User: How does a helical binder hold on to a surface made largely of loops, where small side chains, prolines and exposed backbone lie between lysines and arginines? The target is a bacterial ubiquitin-like domain-containing protein, and the binder is an 82-residue minibinder.

Target: MGMLTVNIWDATGAKRQEVQMPDDAPVNRILAVLLEKMKFPQHGPDGQLLSYKFHHKNSGKQLLDDQTLSSAGVKDGDILRLQPEITAGGWRFGAECSAMPVCQTSRG

Starting binder: QSLFEMAIRTRREVRRFMRRSRREMRRQGIPERFIRYFMLFLYTFHRNVFNQGEDISRRESRRIMRSLREAYREVVREARAQ

The predicted pose of the binder on its target:
């Protein structure tokens, strides 16, 4: 189908690479391929597993794993920032969201 | 010496920048979870850049520092909006 040329930034914006990718692939598949190809670390400084998300700089929104670039409104030349998160036990809410399976909200 | 006037061409210099920026964020009263967030950004940058074994040129260092300054400001802004 369609191909988009996008600018991939690391979380700091200091590393930038232009990448061509299909506009209809799921975000989680794109992330898996990019992390491998661009050699981003899979573990944090404490050894915890990292999860990366795309932040779409042009809209200010974080892409959902099951979206496609086209469904998220990503256009040619747009910037997608790879933002790491700690996955094991880390979260942004109060103590009640201490276990990953219990918190169904955006996790965010 | 301003935090963002530092050179960042080597692993040691990036580590120093990480330590200095953590200290500055604490001084500004930024909550620890946002400081850890920024530290995680710098960690993944550092690992990605230096896993390939190449030093950063002076021109590249200046460009990188602009990006790090913007990332710092963005994290601080986000922390204060919460």

Advisor: It has to pack against the nonpolar parts while giving the polar groups partners, here using its second and third helices. All structures and binding changes are computed predictions, not laboratory measurements. Each mutant is compared with the template, meaning the best design so far.

User: In the binder's second helix, Leu40 packs against target Leu50, Pro84, Glu85 and Ile86, and Phe45 against target Thr12 and Ala14. Is predicted binding lower or higher after Leu40→Lys with Phe45→Leu?

Advisor: Much lower, and no reliable binding arrangement emerges. A charge in a largely nonpolar patch is probably costly, though losing the ring may matter too.

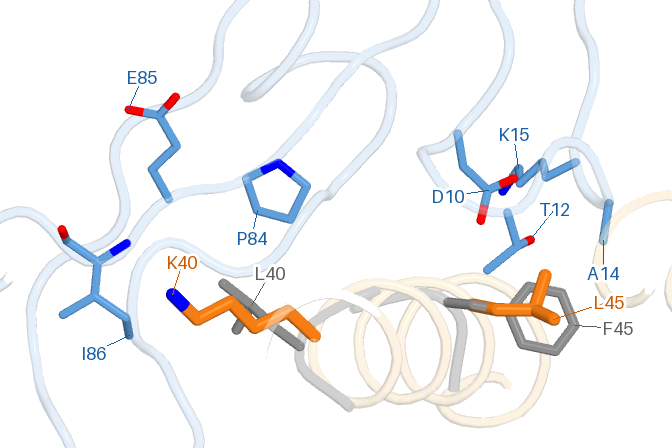
Leu40→Lys and Phe45→Leu overlaid on the template's pose near target Pro84 and Ala14, with old side chains gray, new ones orange and target residues blue. Each close-up shows one of several predicted models, with close polar atoms joined by dashes; only those that persist from model to model count as bonds in the text.

User: Binder Arg47 touches target Pro41, while Asn48 hydrogen-bonds to target Lys15 and the backbone of Met38 and Lys39. Are Arg47→Glu and Asn48→Ser tolerated without loss of affinity?

Advisor: Yes, and predicted affinity even improves, so this becomes the template. The binder shifts, with Glu47 still on target Pro41 and Ser48 against Lys15 and Phe40, its backbone bonding to Lys15. An acid may suit these lysine-bearing loops, but neither change can be credited alone.

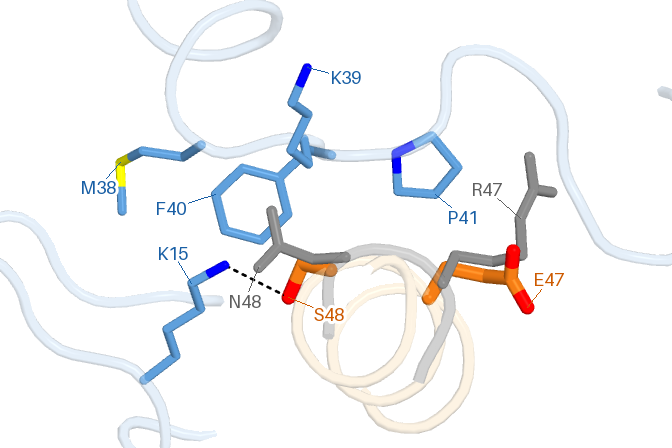
Arg47→Glu and Asn48→Ser beside target Lys15, Phe40 and Pro41.

User: Binder Phe34 only grazes target Ala99. Does Phe34→Met, together with Ser48→Tyr at that Lys15 contact, lose or gain affinity?

Advisor: It loses a great deal of predicted affinity. Met34 has no lasting contact, and Tyr48 touches target Lys15 without the hydrogen bond. Binder Glu74 also loses its salt bridge to target Arg81. Tyrosine may be too bulky here.

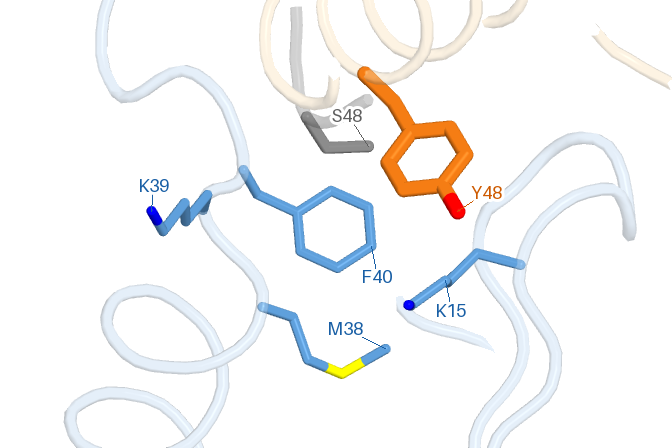
Ser48→Tyr with target Lys15, Met38, Lys39 and Phe40.

User: In the binder's third helix, Ser67 bonds to the backbone of target Gly13, and Leu68 rests on target Thr12 and Ala14. Do Ser67→Ala and Leu68→Asn weaken or strengthen the grip?

Advisor: They weaken the modelled grip, and the binder shifts. Ala67 touches target Ala14 but has no hydroxyl for Gly13, while Asn68 just brushes Thr12. Either loss could be responsible.

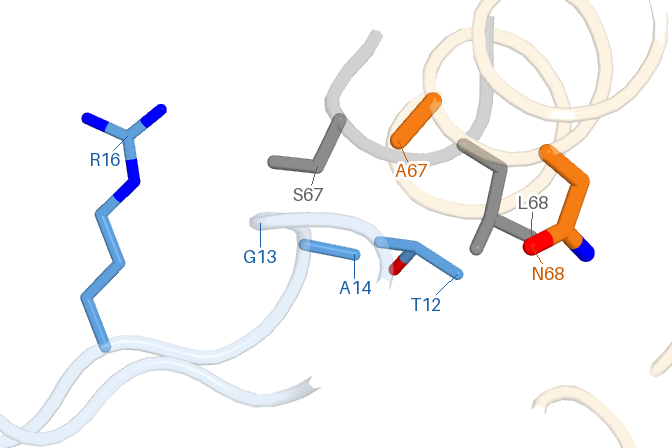
Ser67→Ala and Leu68→Asn near target Thr12, Gly13 and Ala14.

User: Binder Leu68 and Ala71 both touch target Thr12. Give me a call on Leu68→Met with Ala71→Ile: keep, cut, or indifferent?

Advisor: Cut; predicted binding worsens sharply. The reshaped side chains may fit this loop poorly, but the complex is too uncertain to show how.

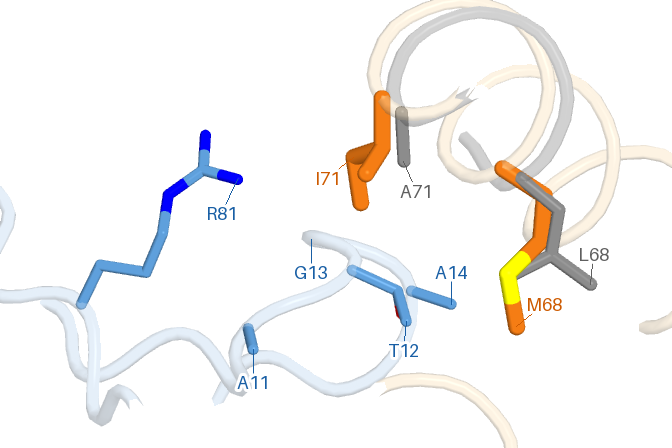
Leu68→Met and Ala71→Ile overlaid on the template's pose near target Thr12 and Ala14.

User: Binder Arg33 has no stable partner, and Phe41 lies against target Ala11 and Pro84. Is binding lower or higher after Arg33→Phe with Phe41→Leu?

Advisor: Neither; it is predicted to be essentially the same, so the template stays. Phe33 reaches target Trp91, and Leu41 keeps both contacts, which suggests that position 41 can do without a ring.

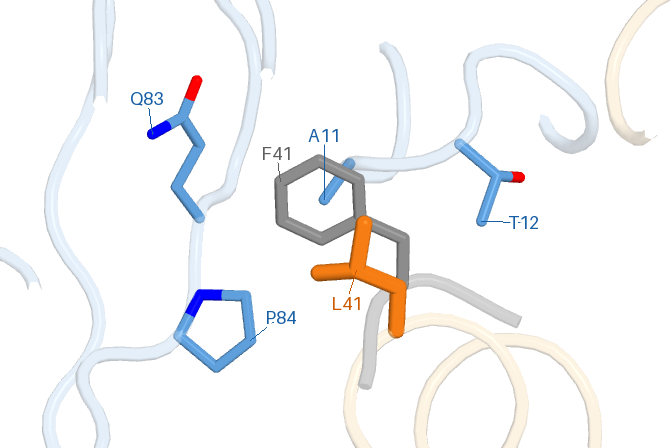
Phe41→Leu beside target Ala11 and Pro84.

User: Asp55 sits in a binder loop without a regular target contact. Is Asp55→Leu tolerated?

Advisor: Yes, with predicted affinity about unchanged, though it is not carried forward. Leucine finds no partner either, which probably explains the indifference.

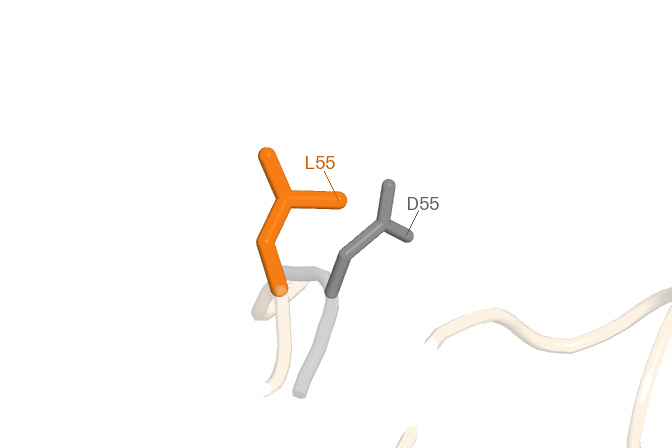
Asp55→Leu, with no target residue near enough to draw.

User: Binder Tyr37 contacts target Phe93 and Met100, and Thr44 sits among target Pro41, Tyr52 and Pro84. Does the mutant with Tyr37→Trp and Thr44→Leu lose or gain affinity?

Advisor: It loses heavily in the prediction, with no dependable placement on the target. Both side chains grow, so crowding is plausible, but the blame cannot be divided.

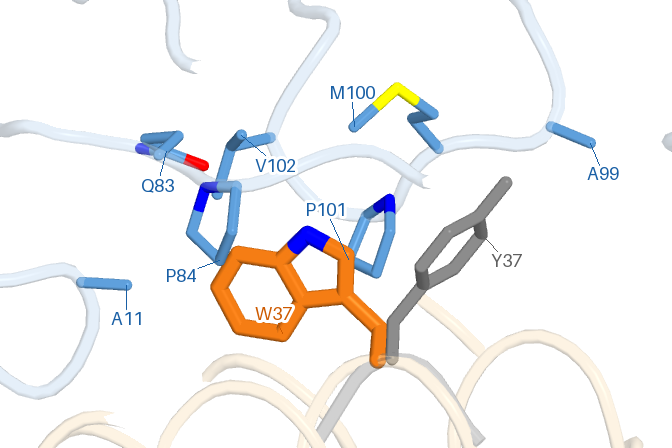
Tyr37→Trp overlaid on the template's pose near target Gln83 and Met100.

User: Binder Tyr43 covers target Pro41, Gly44 and Pro45, and Glu78 touches target Pro101. Do Tyr43→Arg and Glu78→Ile weaken or strengthen the grip?

Advisor: They greatly weaken the predicted grip. The binder sits differently, and neither new residue holds a contact. Aromatic rings pack well against prolines, so losing the tyrosine is a likely contributor.

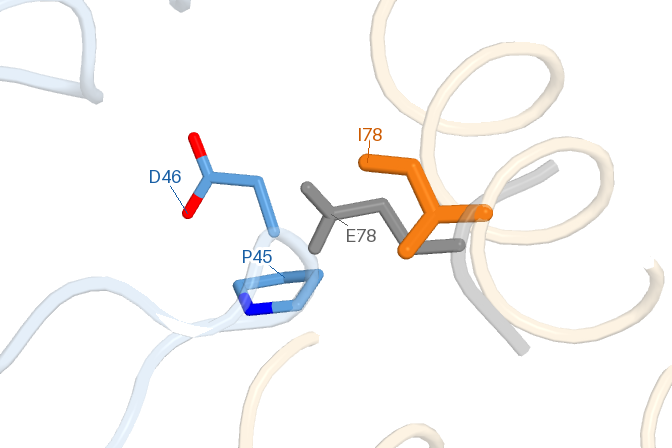
Glu78→Ile near target Pro45 and Asp46, with the old binder laid onto the new pose.

User: Binder Ala71 touches target Thr12. What is the call on Ala71→Phe alone: keep, cut, or indifferent?

Advisor: Cut; computed binding worsens on this template. Phe71 still touches target Thr12, so the contacts do not explain the drop.

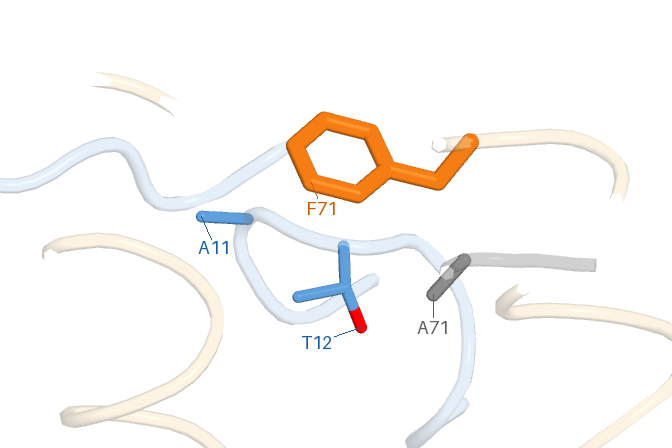
Ala71→Phe beside target Ala11 and Thr12.

User: Binder Glu47 rests on target Pro41, and Ser48 on target Lys15 and Phe40. Is binding lower or higher after Glu47→Asn with Ser48→Thr?

Advisor: Much lower, by prediction. The packing partners remain, but the backbone hydrogen bond to target Lys15 disappears. Threonine's extra methyl, the missing negative charge, or both may be the cause.

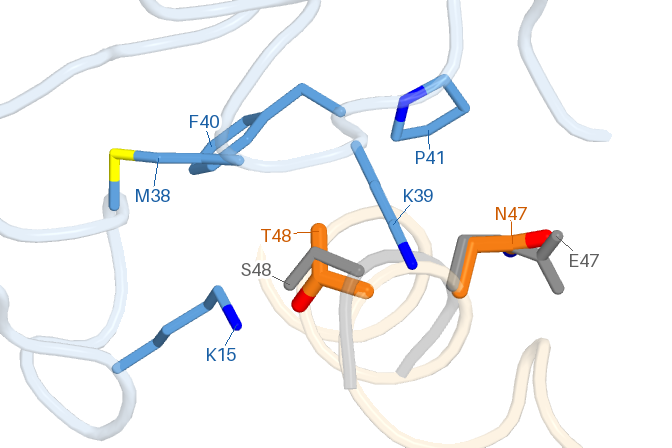
Glu47→Asn and Ser48→Thr with target Lys15, Phe40 and Pro41.

User: Binder Arg63 bonds to the backbone of target Ala14 but lies near the target's like-charged Arg16. Is Arg63→Tyr tolerated together with Tyr43→Gln, which replaces the ring on the target's prolines?

Advisor: No, much predicted affinity is lost, and no trustworthy complex forms. Any relief from repulsion is perhaps outweighed by giving up the ring packing or the arginine's hydrogen bond.

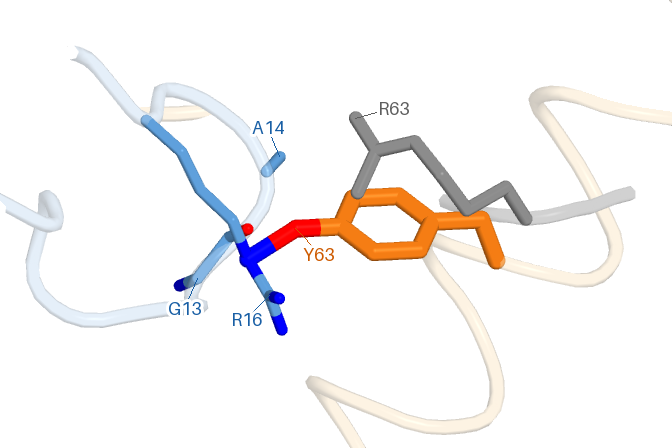
Arg63→Tyr near target Gly13, Ala14 and Arg16.

User: Binder Phe41 lies against target Ala11 and Pro84. Does Phe41→Ser lose or gain affinity?

Advisor: It gains predicted affinity and becomes the template. Ser41 keeps only the Ala11 contact, but hydrogen bonds appear elsewhere: binder Tyr37 to target Gln83, binder Ser48 to the backbone of target Met38, and binder Gln52 to target Lys15. A side chain smaller than phenylalanine or leucine may let the helix settle better.

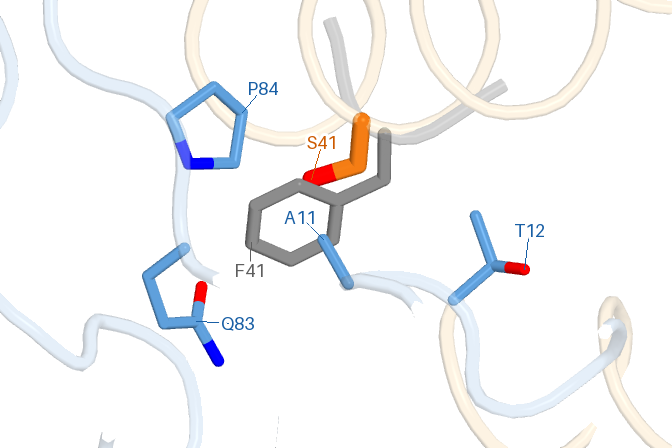
Phe41→Ser with target Ala11, Gln83 and Pro84.

User: Binder Thr44 nestles among target Pro41, Tyr52 and Pro84. Does Thr44→Val weaken or strengthen the grip?

Advisor: Neither; the modelled grip is essentially unchanged, and threonine stays. Valine keeps those partners and adds target Phe40. The two side chains have similar shapes, so fit seems to matter more than the hydroxyl.

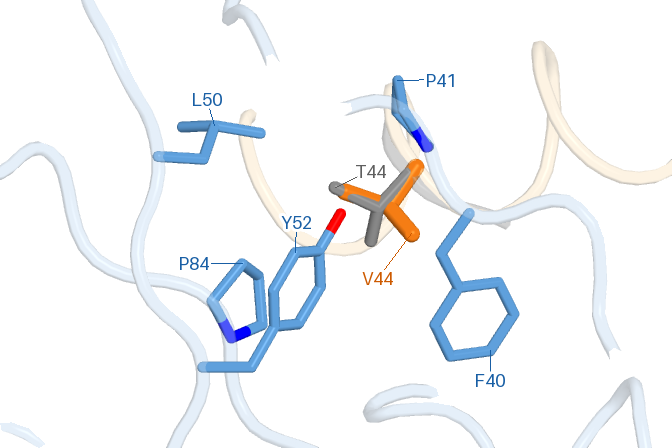
Thr44→Val among target Phe40, Pro41, Tyr52 and Pro84.

User: Binder Phe34 now leans on target Met100. Is Phe34→Ala a keep, a cut, or indifferent?

Advisor: A cut; predicted binding worsens. Alanine makes no lasting contact, binder Tyr37 loses target Met100 too, and the binder's Glu74 salt bridge goes. The ring probably supports a nonpolar cluster around that methionine.

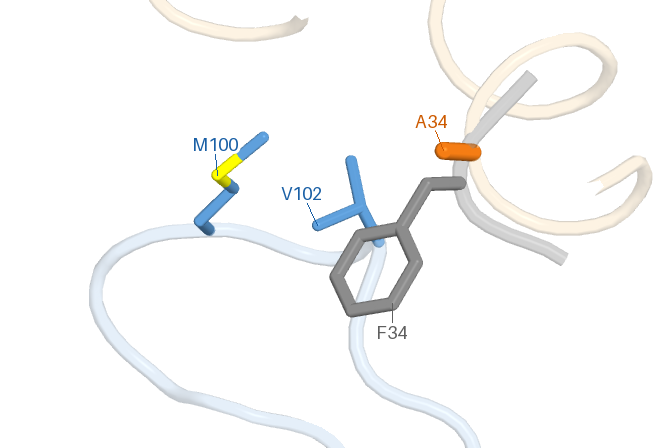
Phe34→Ala near target Met100 and Val102.

User: Binder Arg36 lies against target Trp91. Is binding lower or higher after Arg36→Gln?

Advisor: It is predicted to be lower. Glutamine has no steady partner, and the binder also loses its Glu74 salt bridge and the contact of Ile64 with target Ala14. Arginine's flat, positive end may suit the tryptophan ring.

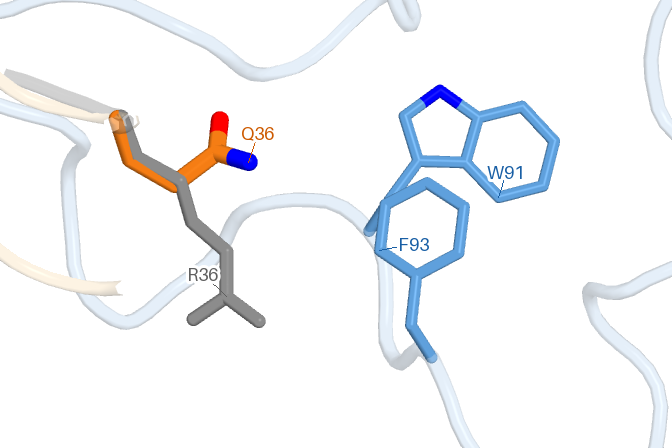
Arg36→Gln beside target Trp91 and Phe93.

User: Binder Tyr37 bonds to target Gln83 and touches Met100 and Pro101, while the binder's terminal Gln82 has no fixed partner. Are Tyr37→Trp and Gln82→Leu tolerated?

Advisor: Yes, with expected affinity about unchanged, so the template stays. Trp37 keeps target Gln83 and Pro101, Leu82 remains free, and the binder's Glu74 salt bridge is lost without evident cost. This points toward Thr44→Leu as the trouble in the earlier tryptophan mutant, although the template differs.

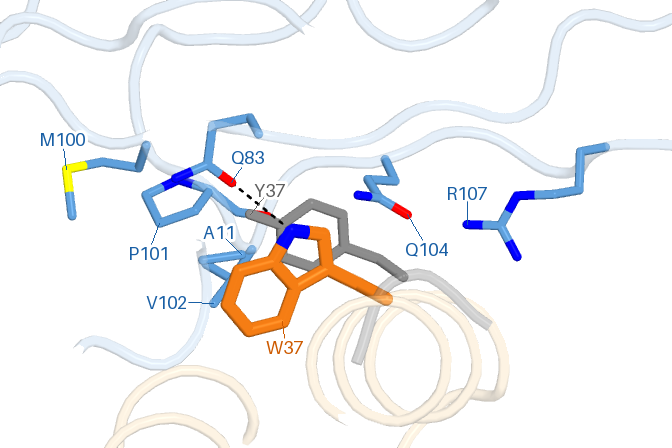
Tyr37→Trp with target Gln83, Met100 and Pro101.

User: Returning to binder Arg36 on target Trp91, does Arg36→Val lose or gain affinity?

Advisor: It loses predicted affinity. Valine touches target Phe93 instead, and the binder's Glu74 salt bridge goes again. Like glutamine, it misses Trp91, which supports the idea that this contact matters.

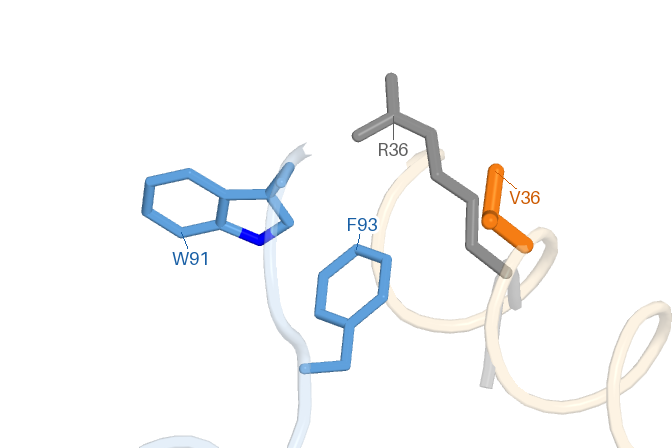
Arg36→Val beside target Trp91 and Phe93.

User: Binder Gln52 bonds to target Lys15 and the Lys37 backbone and touches Met38 and Lys39, while binder Ala71 rests on target Thr12. Do Gln52→Asn and Ala71→Phe weaken or strengthen the grip?

Advisor: They strengthen the predicted grip, and both are kept. Asn52 makes no consistent contact, but binder Asn51 now meets target Lys39, and Phe71 spans target Ala11 and Thr12. Phe71 alone is unfavorable on the template with Phe41, so Ser41 may leave it room near Ala11. The change at 52 could also account for the gain.

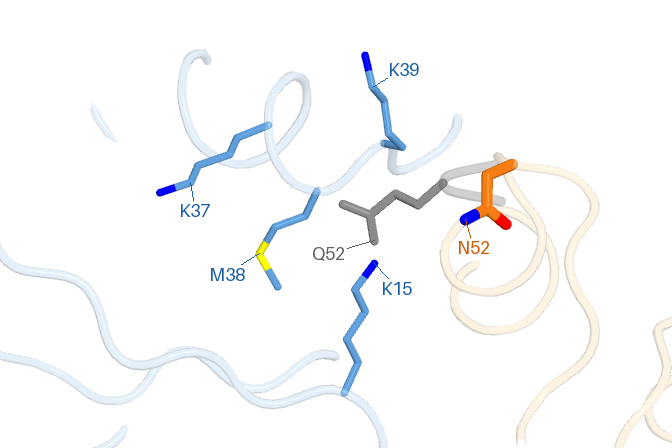
Gln52→Asn near target Lys15, Lys37, Met38 and Lys39.

User: Which design ranks highest overall?

Advisor: The one carrying Phe41→Ser, Arg47→Glu, Asn48→Ser, Gln52→Asn and Ala71→Phe. It is predicted to bind far better than the start, with a confidently modelled interface.

Final binder: QSLFEMAIRTRREVRRFMRRSRREMRRQGIPERFIRYFMLSLYTFHESVFNNGEDISRRESRRIMRSLREFYREVVREARAQ

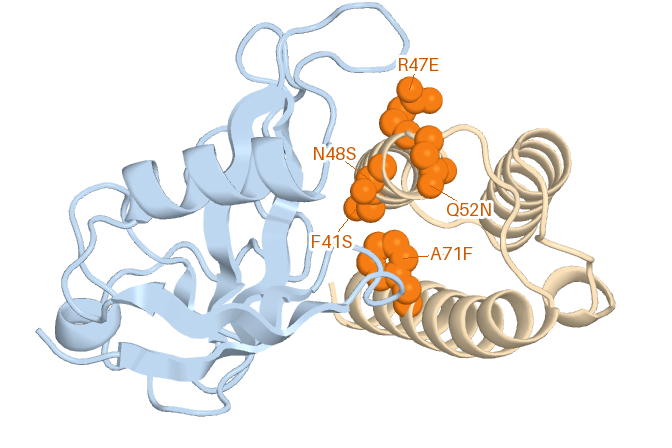
The final complex, with the target pale blue, the binder pale orange and side chains that differ from the start as orange spheres.

User: What does this target want from a binder?

Advisor: Along the binder's second helix, the predictions favor nonpolar packing on the target's prolines: leucine at 40, tyrosine at 43, and compact threonine or valine at 44. They also favor Phe34 against target Met100, Arg36 against target Trp91, and an aromatic at 37 that can hydrogen-bond to target Gln83. Small serine suits position 41, and the Glu47 and Ser48 pair suits the region around target Lys15 and Pro41.

On the third helix, they favor Arg63 and Ser67 bonding to the target's loop backbone, with Leu68 packed against that loop. Phenylalanine at 71 is favored only in the design that also has Ser41 and Asn52.

They argue against alanine at 34 and glutamine or valine at 36. Less certainly, since these come from paired changes, they advise avoiding a charge at 40, polar replacements at 43, leucine at 44, tyrosine or threonine at 48, and replacing the leucine at 68.